The most distinctive residue of this site was the methionine at the very end of the target chain, a flexible, greasy side chain just past a pair of arginines and a leucine. The target was elongation factor 1-beta from Euryarchaeota, and the binder was an antibody Fv.

Target: MGEVVATVKLMPESPDVDLEQMKIDAQNVVSEDAELHKIDEEPIAFGLVALNVMFIIDDGEGGTEIVEEKLAKLPNVNSVEVLDVRRLM

Starting binder: VH: QVQLVQSGAEVKKPGSSVKVSCKASGYTSGYYAYEWVRQAPGQGLEWMGIIDTYKGQTDYNQRFKGRVTITADESTSTAYMELSSLRSEDTAVYYCARRSLLLTYGEVLWGQGTLVTVSS VL: DIVMTQTPLSLSVTPGQPASISCRSSQSLLDDYGHQLLHWYLQKPGQSPQLLIYEGSNRASGVPDRFSGSGSGTDFTLKISRVEAEDVGVYYCMQSVDNRSTFGQGTKLEIK

The two are predicted to dock like this:
Amino acid sequence: MGEVVATVKLMPESPDVDLEQMKIDAQNVVSEDAELHKIDEEPIAFGLVALNVMFIIDDGEGGTEIVEEKLAKLPNVNSVEVLDVRRLM
Amino acid sequence: QVQLVQSGAEVKKPGSSVKVSCKASGYTSGYYAYEWVRQAPGQGLEWMGIIDTYKGQTDYNQRFKGRVTITADESTSTAYMELSSLRSEDTAVYYCARRSLLLTYGEVLWGQGTLVTVSS
Amino acid sequence: DIVMTQTPLSLSVTPGQPASISCRSSQSLLDDYGHQLLHWYLQKPGQSPQLLIYEGSNRASGVPDRFSGSGSGTDFTLKISRVEAEDVGVYYCMQSVDNRSTFGQGTKLEIK
């Protein structure tokens, strides 16, 4: 096994969520178990903006699920969706 | 708009070595793989090997293993391929390619190629 | 290593007509995450290889929509819906499983 690159989508609970704070919270959570690469904004509709979080993690015990579960517990995060996983070298 | 610029053409004698460079010009950040591919005159493309800039891991085509050494210098955004114990059949154009380790394969870049001529 | 076999090795096409190139691999190119690790290149005379299709069916940036890729597992096809003069060159399929790439033999496309 080896490392993987995962991209997950965080949907905020409403358009009024403080996106900059949500990015900071996501960065802190991801860094506990993985290496954050980037967070991009994705406009959805009606002022709602999702965050696409890309990180590198070892494909060992727990894998990407550990990060997904912690992100889902963040305030103002409505849902977490895995968009892509691919093997890093 | 990053470009891969390779070192110039070389003429070598059998038994010697050649080292070809491949520099990414422009701003570059992130993790990449540099791959080397050669093409003998009138022939197809032949993969030689790869190095990543994440952990510096290399892998080589078995056909060249022992004669090919691929390295990278992250401070200069430059990859190198050294081929030793040159033979006339090593006459070819040598290409470098760079792809992101984090994105889809669609982000690949190719150098302009370097002609290496091996003649006695 | 994974062997890549292209057919035909040479193709002569009247402008405006379709073209199709087959690529078969000695083992599946599907990875554990659902990606088909098969890519198509065009090498025009005197140029570096140019990516056309990546991961089975995705067009690279700037590639016209008359180029399409399909297939899965071990059997892949590149199609050109209407061949143009600028499409001449040698087409290669390439697999990237385990980051140990191999190329097909190439298919030379000429205008009739």

All structures and outcomes here were computed, and no affinity was measured. Numbering is sequential along each chain, with H: and L: marking the binder's heavy and light chains and no prefix on target residues. The parent sequence means the best design so far.

The first variant was H:I50→L + L:Y33→E. H:I50 only grazed M89, whereas L:Y33, in CDR-L1, lay against V4, V85, R86 and R87 and hydrogen-bonded to D59 and R87. The predicted effect on binding was unfavorable. The leucine packed against M89, and the glutamate kept V85 and formed a salt bridge with R87, which probably did not repay the loss of the ring's broad packing.

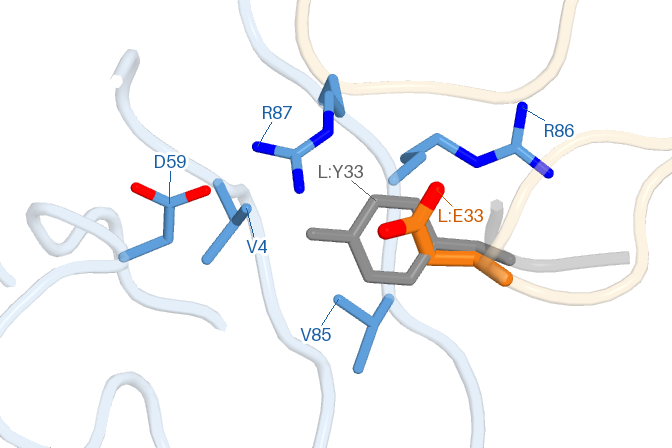
L:Y33→E, with the old side chain gray, the new one orange, and target residues V4, D59, V85, R86 and R87 blue. These views use one predicted model apiece and draw its polar contacts as dashes; the text goes by what most predictions agree on, which may be fewer bonds.

H:L103→E replaced a CDR-H3 leucine that just brushed M54 and R86. In the model it looked like a better binder, and it became the parent sequence. The glutamate hydrogen-bonded to H37 and formed a salt bridge with K38, suggesting that an acid suited this basic patch better than an underused hydrophobe.

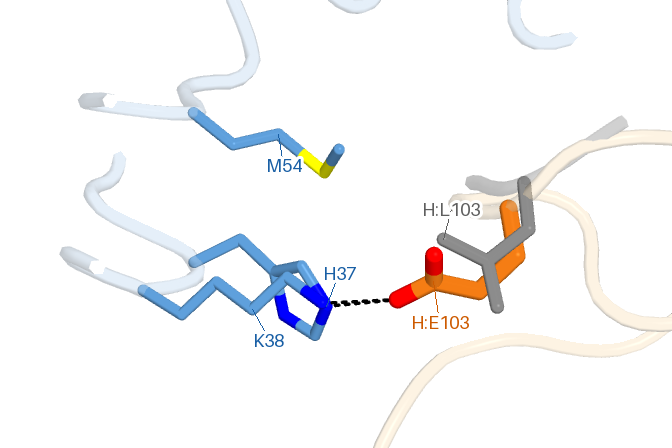
H:L103→E beside H37, K38 and M54.

H:Y54→I removed a CDR-H2 ring that rested on E3 and L88. Predicted binding deteriorated. The isoleucine touched L88 and M89, and H:Y31 reached L88, but the H:K55 salt bridge to E3 and the L:Y33 bond to D59 disappeared. Loosening the hold on E3 may have been the cost.

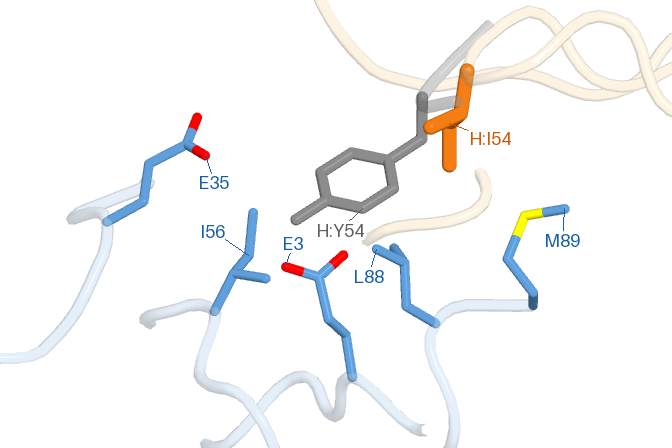
H:Y54→I among E3, E35, I56, L88 and M89.

L:Y33→E + L:E55→Q changed both the tyrosine lying across V4 and V85 through R87 and the CDR-L2 glutamate paired with R86. With these introduced, computed affinity fell sharply. L:E33 retained only V85 and L:Q55 made no lasting contact, although the CDR-H3 backbone picked up hydrogen bonds to R86. Losing aromatic packing and a salt bridge together probably explained the size of the drop.

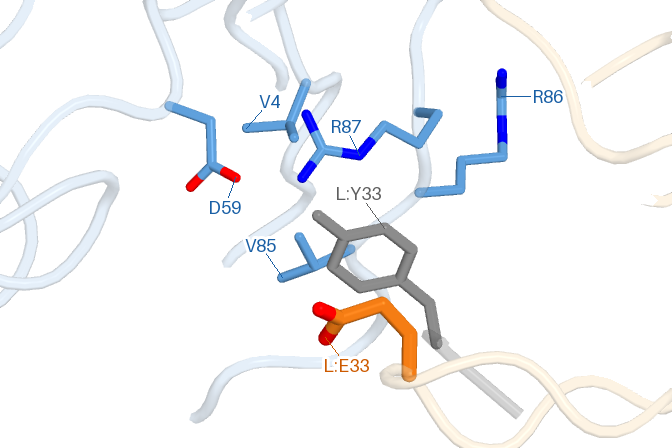
L:Y33→E with V4, D59, V85, R86 and R87.

H:E103→D + L:Y33→F shortened the acid that engaged H37 and K38 and removed the hydroxyl bonded to D59. The computed call was neutral, so the parent sequence stayed. Phenylalanine preserved the tyrosine's packing, suggesting that the ring mattered more than the hydroxyl. Aspartate merely grazed R86, so the earlier gain at H:103 may have owed more to negative charge than to a particular salt bridge.

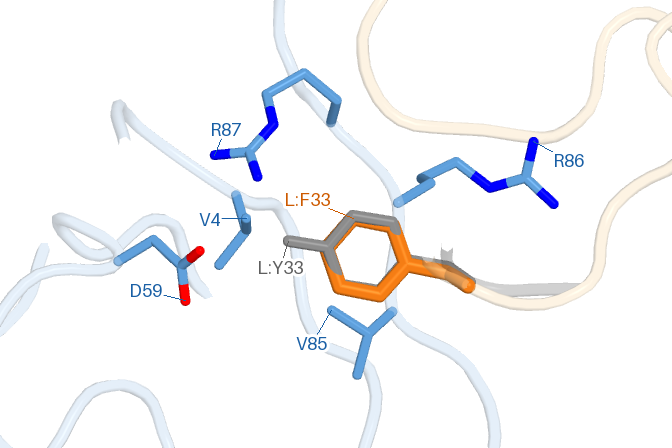
L:Y33→F with V4, D59, V85, R86 and R87.

H:D52→S altered a CDR-H2 residue lying against M89. The modelled variant looked neither better nor worse than the parent sequence and was not kept. Serine still touched M89, and H:Y54 gained I56, so the charge at H:52 seemed dispensable.

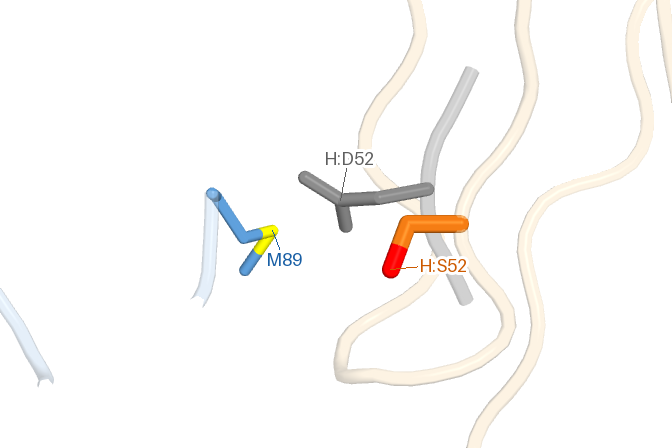
H:D52→S next to M89.

H:T104→P + L:N99→K changed a CDR-H3 residue on R86 and a CDR-L3 residue on M89. Predicted binding improved, and both mutations were carried forward. Each new residue kept the same partner, while H:I50 settled onto M89, H:Y54 gained I56 and a hydrogen bond to E35, and L:Y33 left R86. Proline may have stiffened the loop, but neither mutation was tested alone.

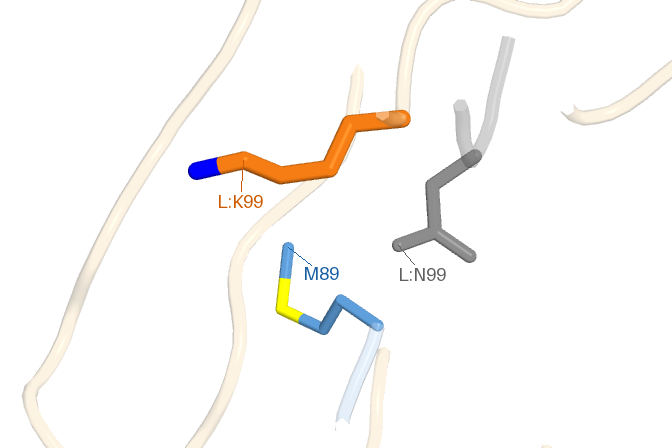
L:N99→K next to M89.

H:T53→I changed a CDR-H2 position with no persistent target contact. Modelled affinity fell. The isoleucine did not engage the target either, but H:I50 and H:D52 lost M89 and H:Y54 lost I56, even as L:Y33 regained R86. The threonine may have helped position its neighbors.

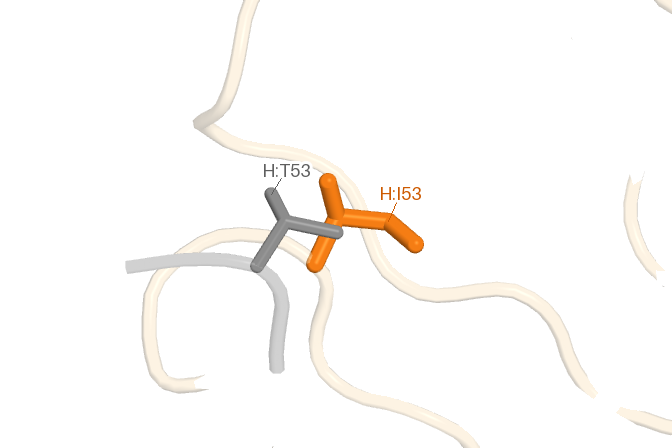
H:T53→I, with no target residue near enough to draw.

H:D52→I + H:Q57→I replaced the aspartate against M89 and a CDR-H2 glutamine hydrogen-bonded to E3. The prediction came back unfavorable. H:I52 still touched M89, but H:I57 found no partner, H:Y54 lost its bond to E35, and H:L101 left M89. The pair apparently gave up polar contacts without adding useful packing.

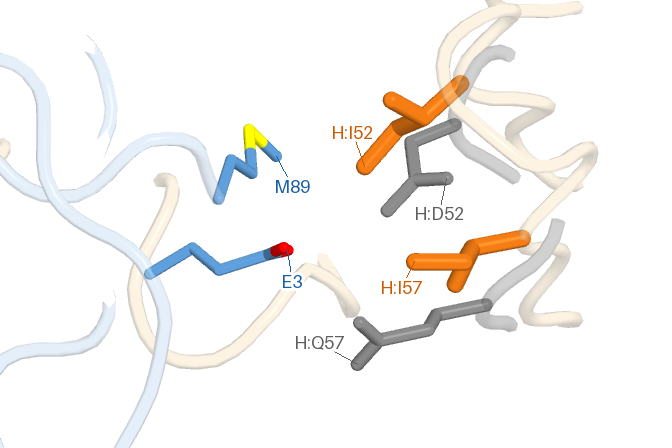
H:D52→I + H:Q57→I with E3 and M89.

L:N58→F + L:D98→Q involved CDR-L2 and CDR-L3 residues that had no stable hold on the target. In the prediction, this variant looked about as good as the parent sequence, which was retained. Neither new side chain engaged the target, plausibly explaining the tie, though L:Y33 stopped packing against R87.

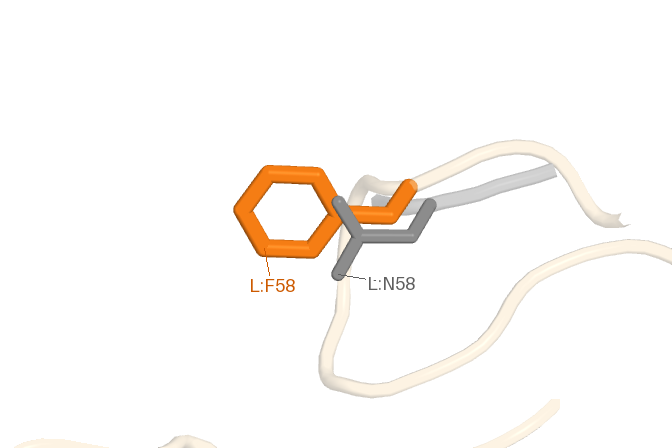
L:N58→F, with no target residue in drawing range.

H:Q57→N + L:K99→W shortened the glutamine bonded to E3 and replaced the lysine resting on M89. Computed binding improved, giving a new parent sequence. The asparagine packed against M89 and bonded to its backbone, while the tryptophan covered L88 and M89 and bonded to the backbone of R87. This fuller grip on the target's tail probably outweighed losses elsewhere, including the H:E103 bond to H37, though the credit could not be split.

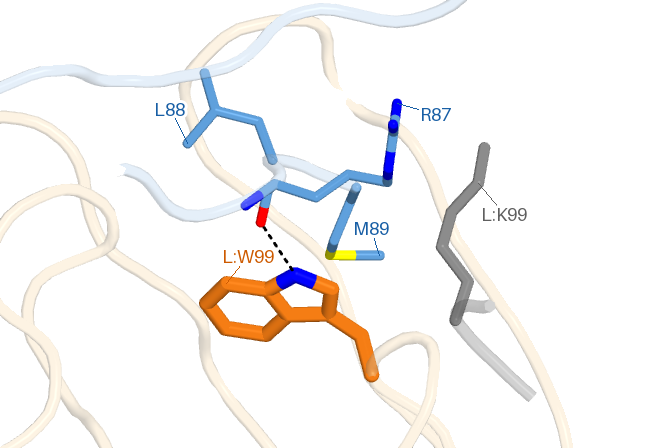
L:K99→W beside R87, L88 and M89.

H:Y54→W + L:H35→W enlarged two rings. The tyrosine had bonded to E3 and touched I56 and L88, and the CDR-L1 histidine had bonded to D84 and R86. Expected affinity dropped. H:W54 kept the packing without the E3 bond, and L:W35 lay on D84 and R86 but bonded to the V85 backbone instead. L:Y33 also lost its bond to R87. Extra bulk seemed a poor substitute for these polar contacts.

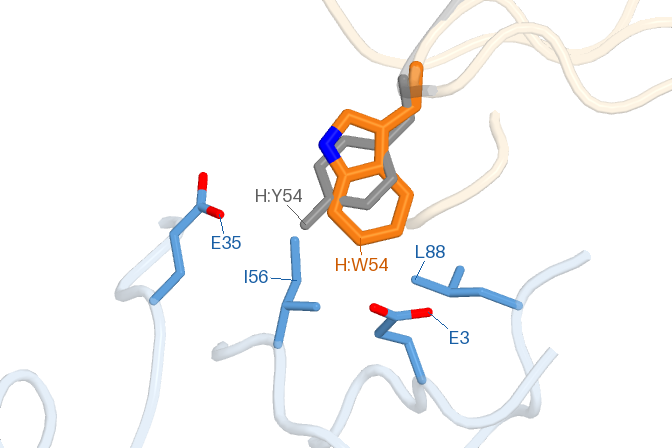
H:Y54→W among E3, E35, I56 and L88.

H:Y54→N + H:P104→Y removed that same tyrosine from E3, I56 and L88, and the proline from R86. The predicted effect was neutral, and neither mutation was kept. The asparagine lost touch with the target and H:Y104 only skimmed K38. New contacts may have compensated, since H:E103 regained H37, H:Y105 packed against R86, and L:D32 formed a salt bridge with R87.

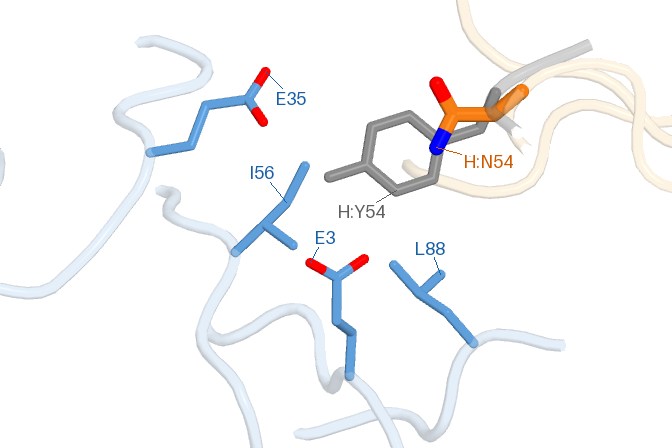
H:Y54→N among E3, E35, I56 and L88.

H:S100→D + H:L101→Y changed adjacent CDR-H3 residues, a serine without a steady partner and a leucine on L88. This looked like a better binder in the model and became the parent sequence. The tyrosine spanned L88 and M89 and bonded to the M89 backbone, while the aspartate stayed unengaged and H:Y54 shifted from E3 toward E35. The tyrosine's contacts offered a plausible explanation, but an indirect effect of the aspartate could not be excluded.

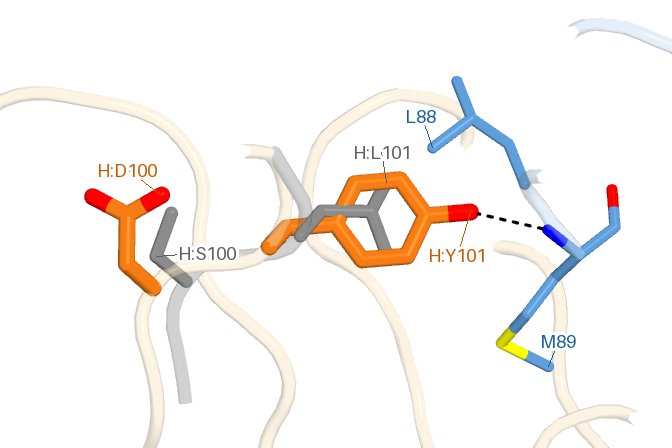
H:S100→D + H:L101→Y with L88 and M89.

H:Y105→F + L:W99→N altered a CDR-H3 tyrosine hydrogen-bonded to D84 and R86, along with the tryptophan holding M89 and the R87 backbone. Predicted binding worsened. The phenylalanine made no lasting contact, and the asparagine kept only M89. The missing hydroxyl, the missing indole, or both could have been responsible.

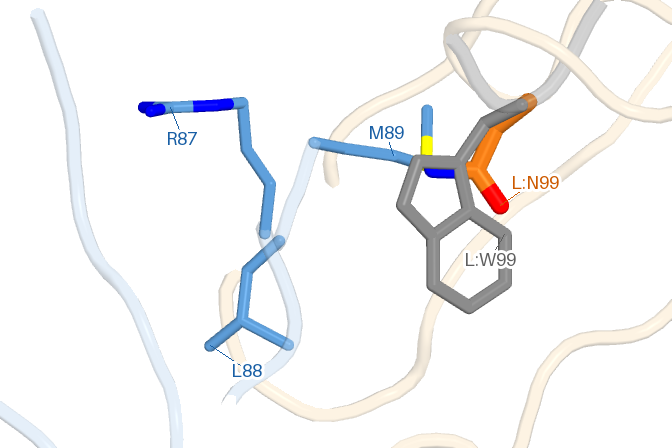
L:W99→N beside R87, L88 and M89.

The best design overall therefore carried H:Q57→N + H:S100→D + H:L101→Y + H:L103→E + H:T104→P + L:N99→W. It was predicted to bind far better than the start, with a confidently modelled interface.

Final binder: VH: QVQLVQSGAEVKKPGSSVKVSCKASGYTSGYYAYEWVRQAPGQGLEWMGIIDTYKGNTDYNQRFKGRVTITADESTSTAYMELSSLRSEDTAVYYCARRDYLEPYGEVLWGQGTLVTVSS VL: DIVMTQTPLSLSVTPGQPASISCRSSQSLLDDYGHQLLHWYLQKPGQSPQLLIYEGSNRASGVPDRFSGSGSGTDFTLKISRVEAEDVGVYYCMQSVDWRSTFGQGTKLEIK

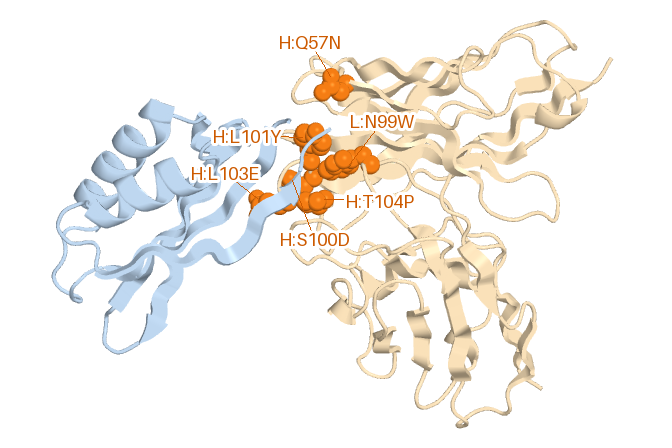
The final complex, with the target pale blue, the binder pale orange, and side chains that differ from the start as orange spheres.

Taken together, the predictions favored enclosing the R87 to M89 tail with side chains that could both pack and hydrogen-bond to its backbone: tryptophan at L:99, tyrosine at H:101 and asparagine at H:57, each of which arrived in a paired change. They also favored an aromatic ring at L:33 over V4 and V85, and an acid at H:103 near K38. Around D84 and R86, the best design used hydrogen bonds from L:H35 and H:Y105, the charge of L:E55 and packing from H:P104. H:L102, never varied, covered V5, H37, I56 and L88, while H:K55 paired with E3.

The changes to avoid, by these predictions, were isoleucine at H:53 or H:54, and the combinations that put glutamate at L:33, shrank L:W99, or traded hydrogen-bonding groups for hydrophobic bulk. Larger rings seemed most useful at the tail, where they added packing and a backbone hydrogen bond together.